The target is an alpha/beta fold hydrolase from Herbidospora.

Target sequence: MLAGVVPAHAAEAAPGRVCPVKPTVVLVHGAWADTSSWAGEVAALQRSGHTARAVGNPLRDLTSDAQTVRDFLDTVRGPVVLVGHSYGGSVITNAATGDPDVKALVYVDAAAPAAGENTMQLSGAGSALGGQPETLYDQAAAPGTTAKDLYLKKDVFQNSFAQDLPKTRSAGLWATQRAASTAAFMTPSKEPAWKTVPSWYFIASGDKIIVPESQRAMAKRAKSKVTEFDGGSHLALISHPEAVTRVIEDAICSLR

Starting binder sequence: GDSVLKEDDDFTATVRYDEDKKRVIVKVKKKGNKDKKIKPPNLFYFVEDDEDDPDYFYVNLNLGVTIYDGDDIDEKGASLTLRVKRKK

Co-folded model of the target and the binder:
Amino acid sequence: MLAGVVPAHAAEAAPGRVCPVKPTVVLVHGAWADTSSWAGEVAALQRSGHTARAVGNPLRDLTSDAQTVRDFLDTVRGPVVLVGHSYGGSVITNAATGDPDVKALVYVDAAAPAAGENTMQLSGAGSALGGQPETLYDQAAAPGTTAKDLYLKKDVFQNSFAQDLPKTRSAGLWATQRAASTAAFMTPSKEPAWKTVPSWYFIASGDKIIVPESQRAMAKRAKSKVTEFDGGSHLALISHPEAVTRVIEDAICSLR
Amino acid sequence: GDSVLKEDDDFTATVRYDEDKKRVIVKVKKKGNKDKKIKPPNLFYFVEDDEDDPDYFYVNLNLGVTIYDGDDIDEKGASLTLRVKRKK
């Protein structure tokens, strides 16, 4: 007997980007920030079906901060794309060395130090952090150490850290910043993971903290695949999360 | 007087703490190759009390110097701790 063909009415989903490997994306925030810095990237990655986790960075010293991330990575199965913002770039550079599960590094307005370099020396000529500390930071004593906890002053935060955000948003971010220890910035980096792990580098041309010229030099040395974003600020991961997510997705889809 | 913070093939950096102004003063003097350009340095520092002697404090400083050699950019750093006697 004749079989009737009933047309199927299915709304065809727009094809997403096809990536052969499904890594865990691990996101590491920088100084004066917290895991919420990645909220936009996490949302975008999850909408695309990716696993993303932001890890708390203690902001104490580079050695122990890198160990904190390494200990978190030990709980993650399978391949990892490791993402660092700002000082978090120094953290991932040290945390990933010798970990065969870390398949890609993504630097976002970040430092990518070589062995012996500390994060502060990599800020570059004309960095807003090049001024007198009394004009830049509130400095607090910290228990159990002679190192100081640094908080960015509000005008520095709003005018140089987050200048592409509305003042009401940047005021809130300033008010909820996490202290960064002077020890975090002064600890020399060890053997860099970028010597053996392929890397991507997102550079906002409006970054006043780690100046774009310094980031270009670090990216060239690390042989990173560079994306320059016209404008933005040091907090472009907050103000332009879709542009940053696109670079993370490039790294994800490079995995084979 | 001034202390030598870094002696490099491309520059000399000296530093002092100006106690009257409560500021670090850094001087970078270019050396050698005229084709290289040196941008104004970045300076980061913080002050710590000397817990053993209240007449003194430490200035912990870090210097970044950006050197241009044509298209090549080199970021050089140095650090130094100064022990400074307080004025009374």

Every structure and binding outcome described here is a computed prediction, not a measurement.

## Positions 42 and 43

What happens with N to R at position 42 and L to A at position 43 of the binder? Predicted affinity is about the same, so the parent sequence stays. R42 keeps a hydrogen bond to the target's G124 backbone and adds one to Q121. Possibly offsetting this, binder T66 loses its bond to the target's A125 backbone.

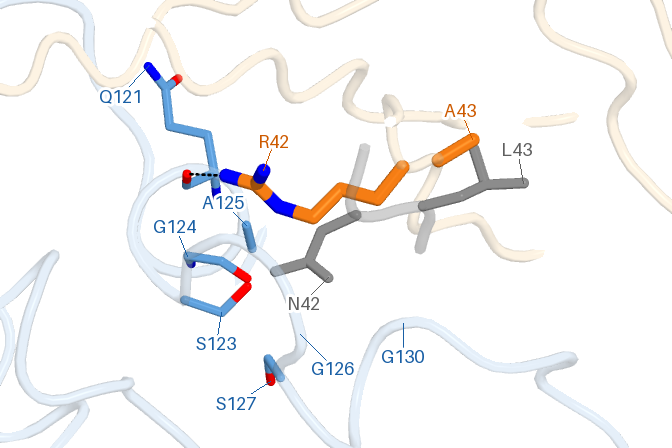
N to R at position 42 and L to A at position 43, with old side chains gray, new ones orange, and target residues, including Q121 and G124, blue. Only one of the repeated predictions is pictured each time, with dashes for its possible hydrogen bonds; the text goes by what most predictions agree on, which may be fewer bonds.

## Position 45

Can the binder take Y to H at position 45? The substitution is expected to hurt and is dropped. Y45 hydrogen-bonds to target Q132 and lies against P133. The smaller histidine may lack the reach, but this variant's placement is too uncertain to tell.

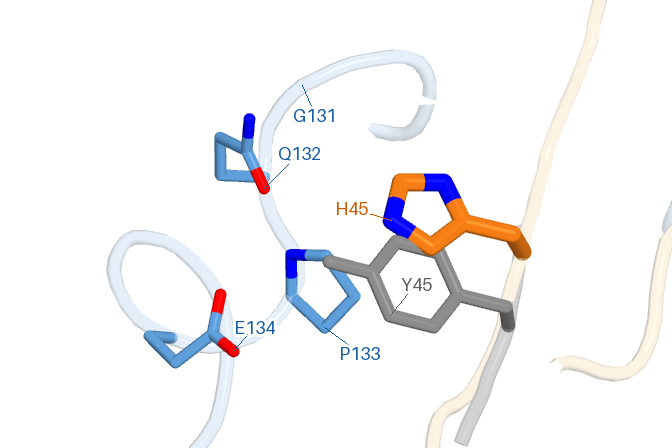
Y to H at position 45, near target Q132 and P133.

## Positions 61 and 75

How about L to A at position 61 with E to V at position 75? This is a better predicted binder and becomes the parent sequence. Binder L61 only grazed the target. E75 hydrogen-bonded to target S214 and rested on L122, a stretch valine touches lightly. Binder F44 also trades target Y137, L150 and M186 for S123, L129 and G130. Neither substitution can be credited alone.

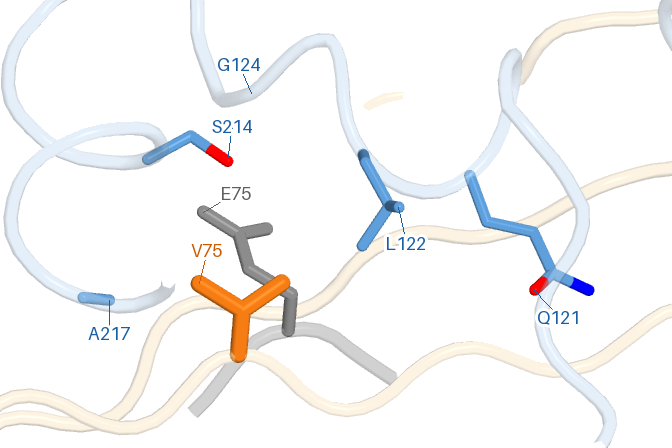
E to V at position 75, near target L122, S214 and A217.

## Position 51

Does E to S at position 51 matter? The predicted effect is negligible, and the parent sequence stands. The shorter serine loses the glutamate's contact with target T146, suggesting that this loop contact contributes little.

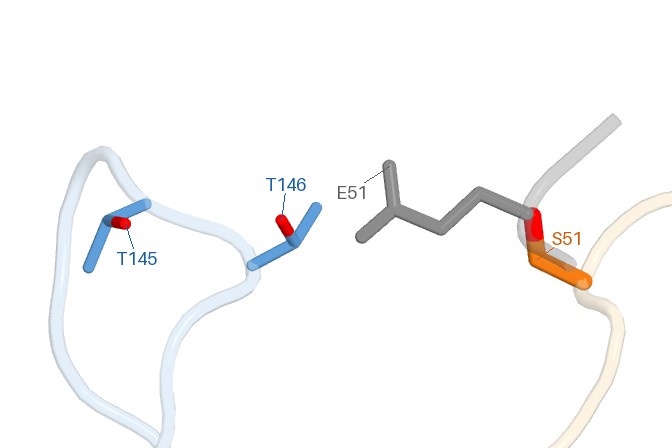
E to S at position 51, near target T145 and T146.

## Position 44

What does F to M at position 44 do? The modelled interaction gets stronger, and M44 is carried forward. The phenylalanine touched target M120, S123, S127, L129 and G130, while methionine concentrates on hydrophobic M120 and L129. A flexible chain may fit there more easily than a rigid ring. Binder N62 also gains contact with target M120.

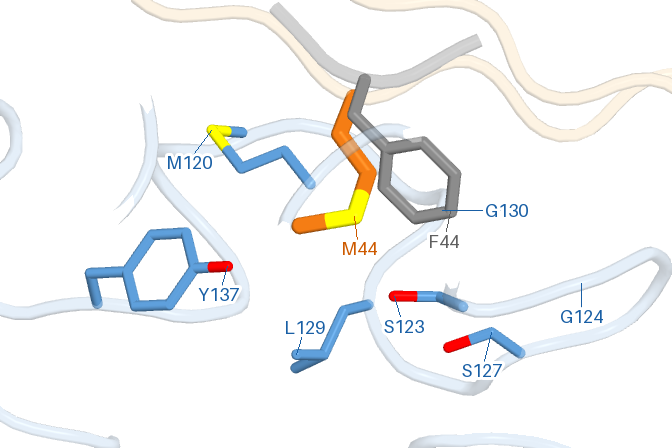
F to M at position 44, near target M120 and L129.

## Positions 23 and 40

What follows from R to K at position 23 and P to K at position 40? The pair brings a predicted loss and is discarded. Old and new residues alike only brush target Q132 and A125, respectively. The cost may be indirect, since binder Y45 loses its hydrogen bond to target Q132.

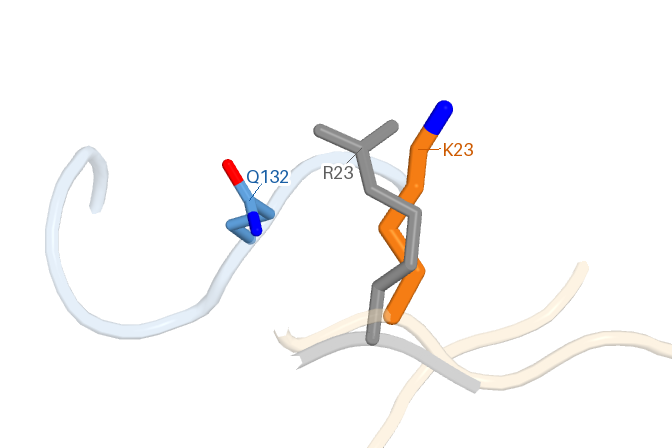
R to K at position 23, near target Q132.

## Positions 60 and 79

How does the binder fare with N to L at position 60 and S to T at position 79? Predicted affinity is far lower, so neither is kept. Binder N60 rested on target M186, and S79 hydrogen-bonded to target N118 and Q121. Disturbing these polar residues may be costly, but the variant has no reliable modelled position to show how.

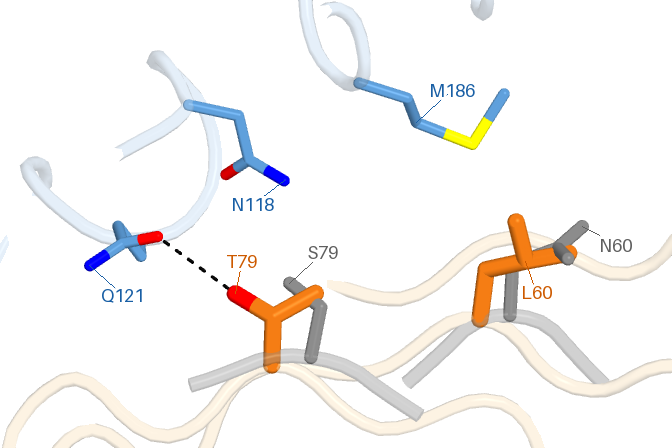
N to L at position 60 and S to T at position 79, near target N118, Q121 and M186.

## Position 75

What about a ring, with V to F at position 75? Predicted binding hardly changes, and valine stays. Phenylalanine keeps the contacts with target S214 and A217, adds L122 and M218, and bonds to Q121 through its backbone. However, the binder shifts, parting its M44 from target L129 and its F46 from target M120. The gains and losses may cancel.

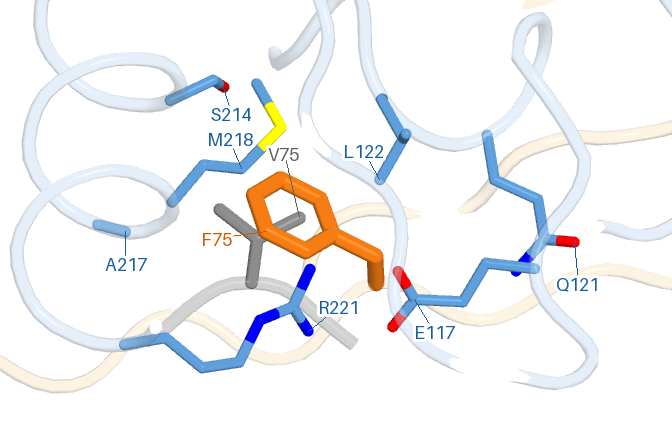
V to F at position 75, near target L122, S214, A217 and M218.

## Position 77

What comes of G to S at position 77? The result is a large predicted loss, and the parent sequence is retained. Serine presses against target Q121, which glycine only skimmed, but forms no hydrogen bond to it. Binder Y45 also loses its bond to target Q132. The added side chain may unsettle the fit.

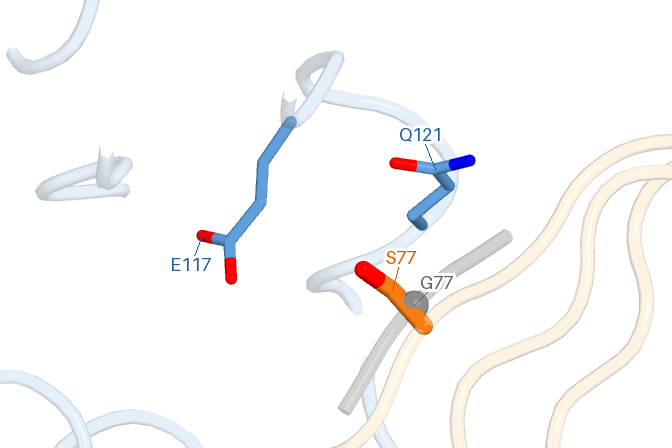
G to S at position 77, near target E117 and Q121.

## Positions 48 and 77

And if E to L at position 48 accompanies G to S at position 77? The modelled interaction gets much stronger, and this variant becomes the parent sequence. Binder E48 made only glancing contacts, whereas leucine settles on target T182 and M186, a surface suited to a nonpolar side chain. Binder S77 now hydrogen-bonds to target Q121, and binder N42 and L43 bond to the target backbone at S127 and G131.

Only L48 separates this variant from the previous one, so it makes the difference when S77 is present, perhaps by reseating the binder. Whether L48 needs S77 is untested.

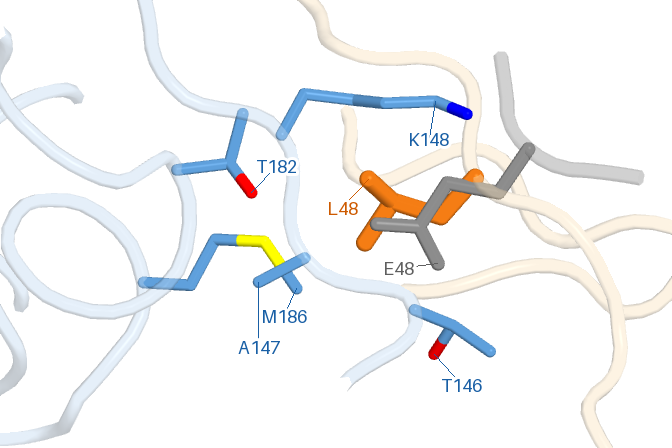
E to L at position 48, near target T182 and M186.

## Positions 23 and 48

What is the effect of R to T at position 23 with L to D at position 48? The variant is a far poorer predicted binder and is set aside. T23 lacks the arginine's hydrogen bond to target Q132 and salt bridge to E134. Charged D48 leaves target T182 and M186, and the binder shifts, losing its bonds to target S127 and G131. Either substitution could be responsible.

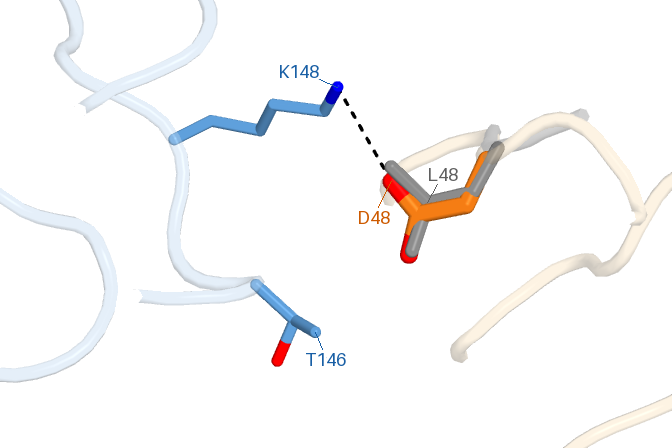
L to D at position 48, near target T146 and K148, with the old binder laid onto the new pose.

## Positions 7 and 64

Do E to D at position 7 and G to A at position 64 change anything? There is no clear predicted gain or loss, so the parent sequence remains. Binder position 7 has no lasting target contact either way. A64 adds a methyl against target G124, while binder K39 and M44 lose contact with target A125 and S123, apparently an even trade.

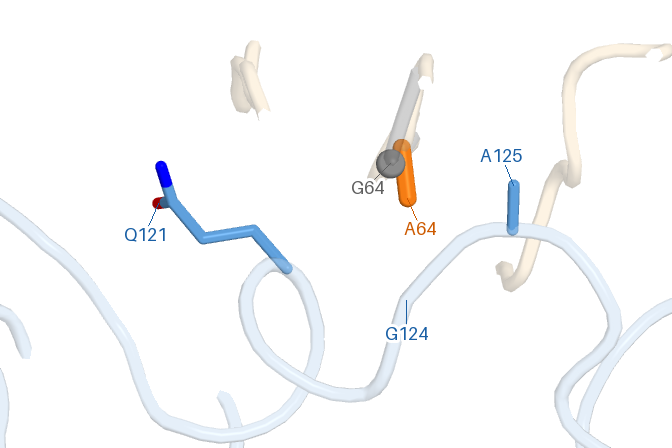
G to A at position 64, near target Q121, G124 and A125.

## Positions 46 and 49

How do F to L at position 46 and D to E at position 49 play out? Together they are expected to hurt badly, and both are dropped. Binder F46 spans target M120, Y137, L150, T182, F185 and M186, but the smaller leucine misses L150 and F185. E49 keeps the aspartate's charge yet loses its salt bridge to target K148. Both losses plausibly contribute.

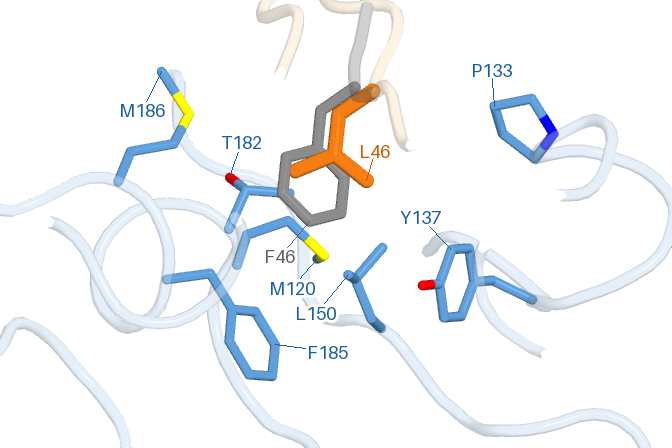
F to L at position 46, near target M120, Y137, L150 and F185.

## Positions 28 and 64

What if V to I at position 28 joins G to A at position 64? Predicted affinity stays level, and neither is adopted. Binder position 28 makes no steady contact before or after. A64 again meets target G124 with the same trade nearby, suggesting that a methyl is tolerated here without adding much.

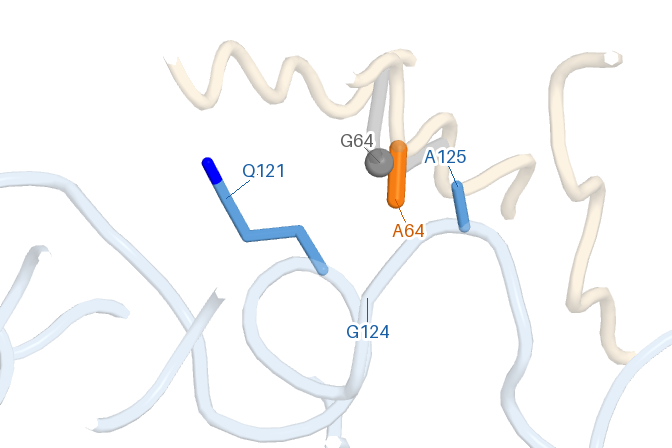
G to A at position 64, beside target G124 and A125.

## Positions 43 and 59

Where do L to M at position 43 and V to I at position 59 lead? The modelled interaction gets much weaker, so the parent sequence is unchanged. M43 retains the backbone bond to target G131, and binder position 59 has no steady contact with either residue. Binder N42, V75 and S79 lose some packing, but the contacts do not explain so large a drop.

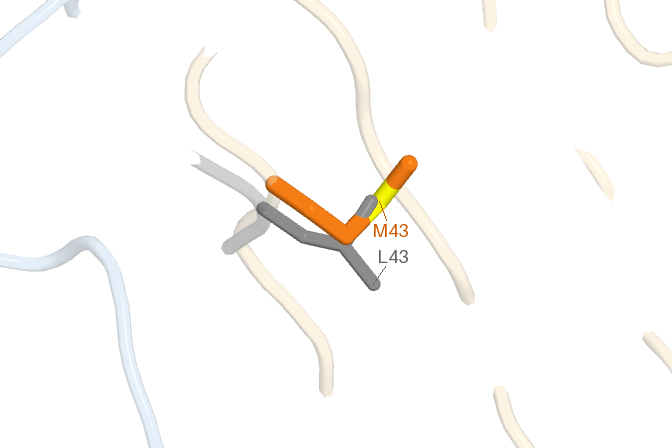
L to M at position 43, with no target residue close enough to be drawn.

## Positions 23 and 77

What results from R to Q at position 23 and S to T at position 77? Predicted affinity is lower, and the pair is not kept. Q23 still touches target Q132 but loses the hydrogen bond and, being neutral, the salt bridge to E134. T77 lies against target E117 and Q121 without serine's hydrogen bond. Either missing interaction may matter.

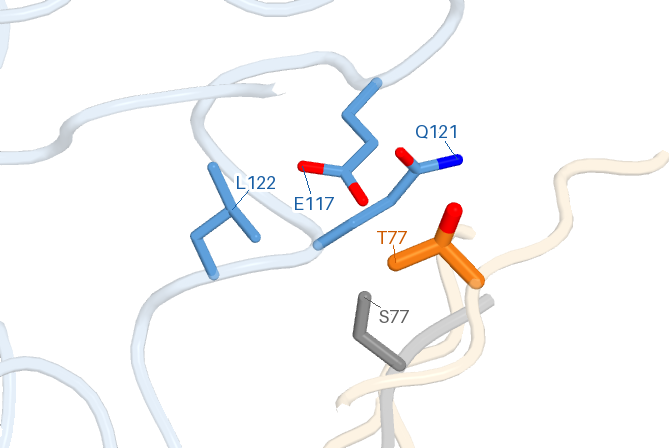
S to T at position 77, near target E117 and Q121.

## What this target favors

The best design carries M44, L48, A61, V75 and S77. It is a far better predicted binder than the start, with a confidently modelled interface.

Final sequence: GDSVLKEDDDFTATVRYDEDKKRVIVKVKKKGNKDKKIKPPNLMYFVLDDEDDPDYFYVNANLGVTIYDGDDIDVKSASLTLRVKRKK

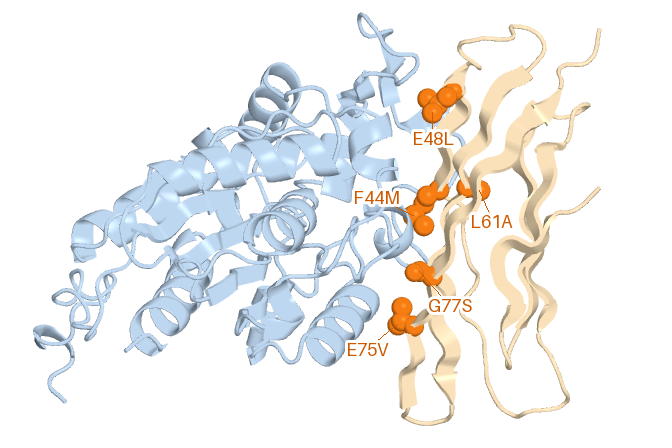
The final complex, with the target pale blue, the binder pale orange, and side chains that differ from the start as orange spheres.

The predictions favor a hydrophobic center on one binder strand: flexible M44 against target M120 and L129, aromatic F46 reaching target L150 and F185, and aliphatic L48 on target T182 and M186.

Around it, they favor polar partners. Binder Y45 and R23 bond to target Q132, R23 pairs with target E134, and binder D49 pairs with target K148. Binder N42 and L43 hold the backbone of the target's glycine-rich loop, while binder N62, S77 and S79 engage target N118 and Q121. Binder positions 51, 64 and 75 appear more forgiving.

The predictions argue against histidine at binder position 45 and against S77 while E48 remains. They also disfavor charge at 48, a smaller residue at 46 and replacing R23, though that evidence comes from paired substitutions. Even conservative changes, such as M43 with I59, can bring a large predicted loss.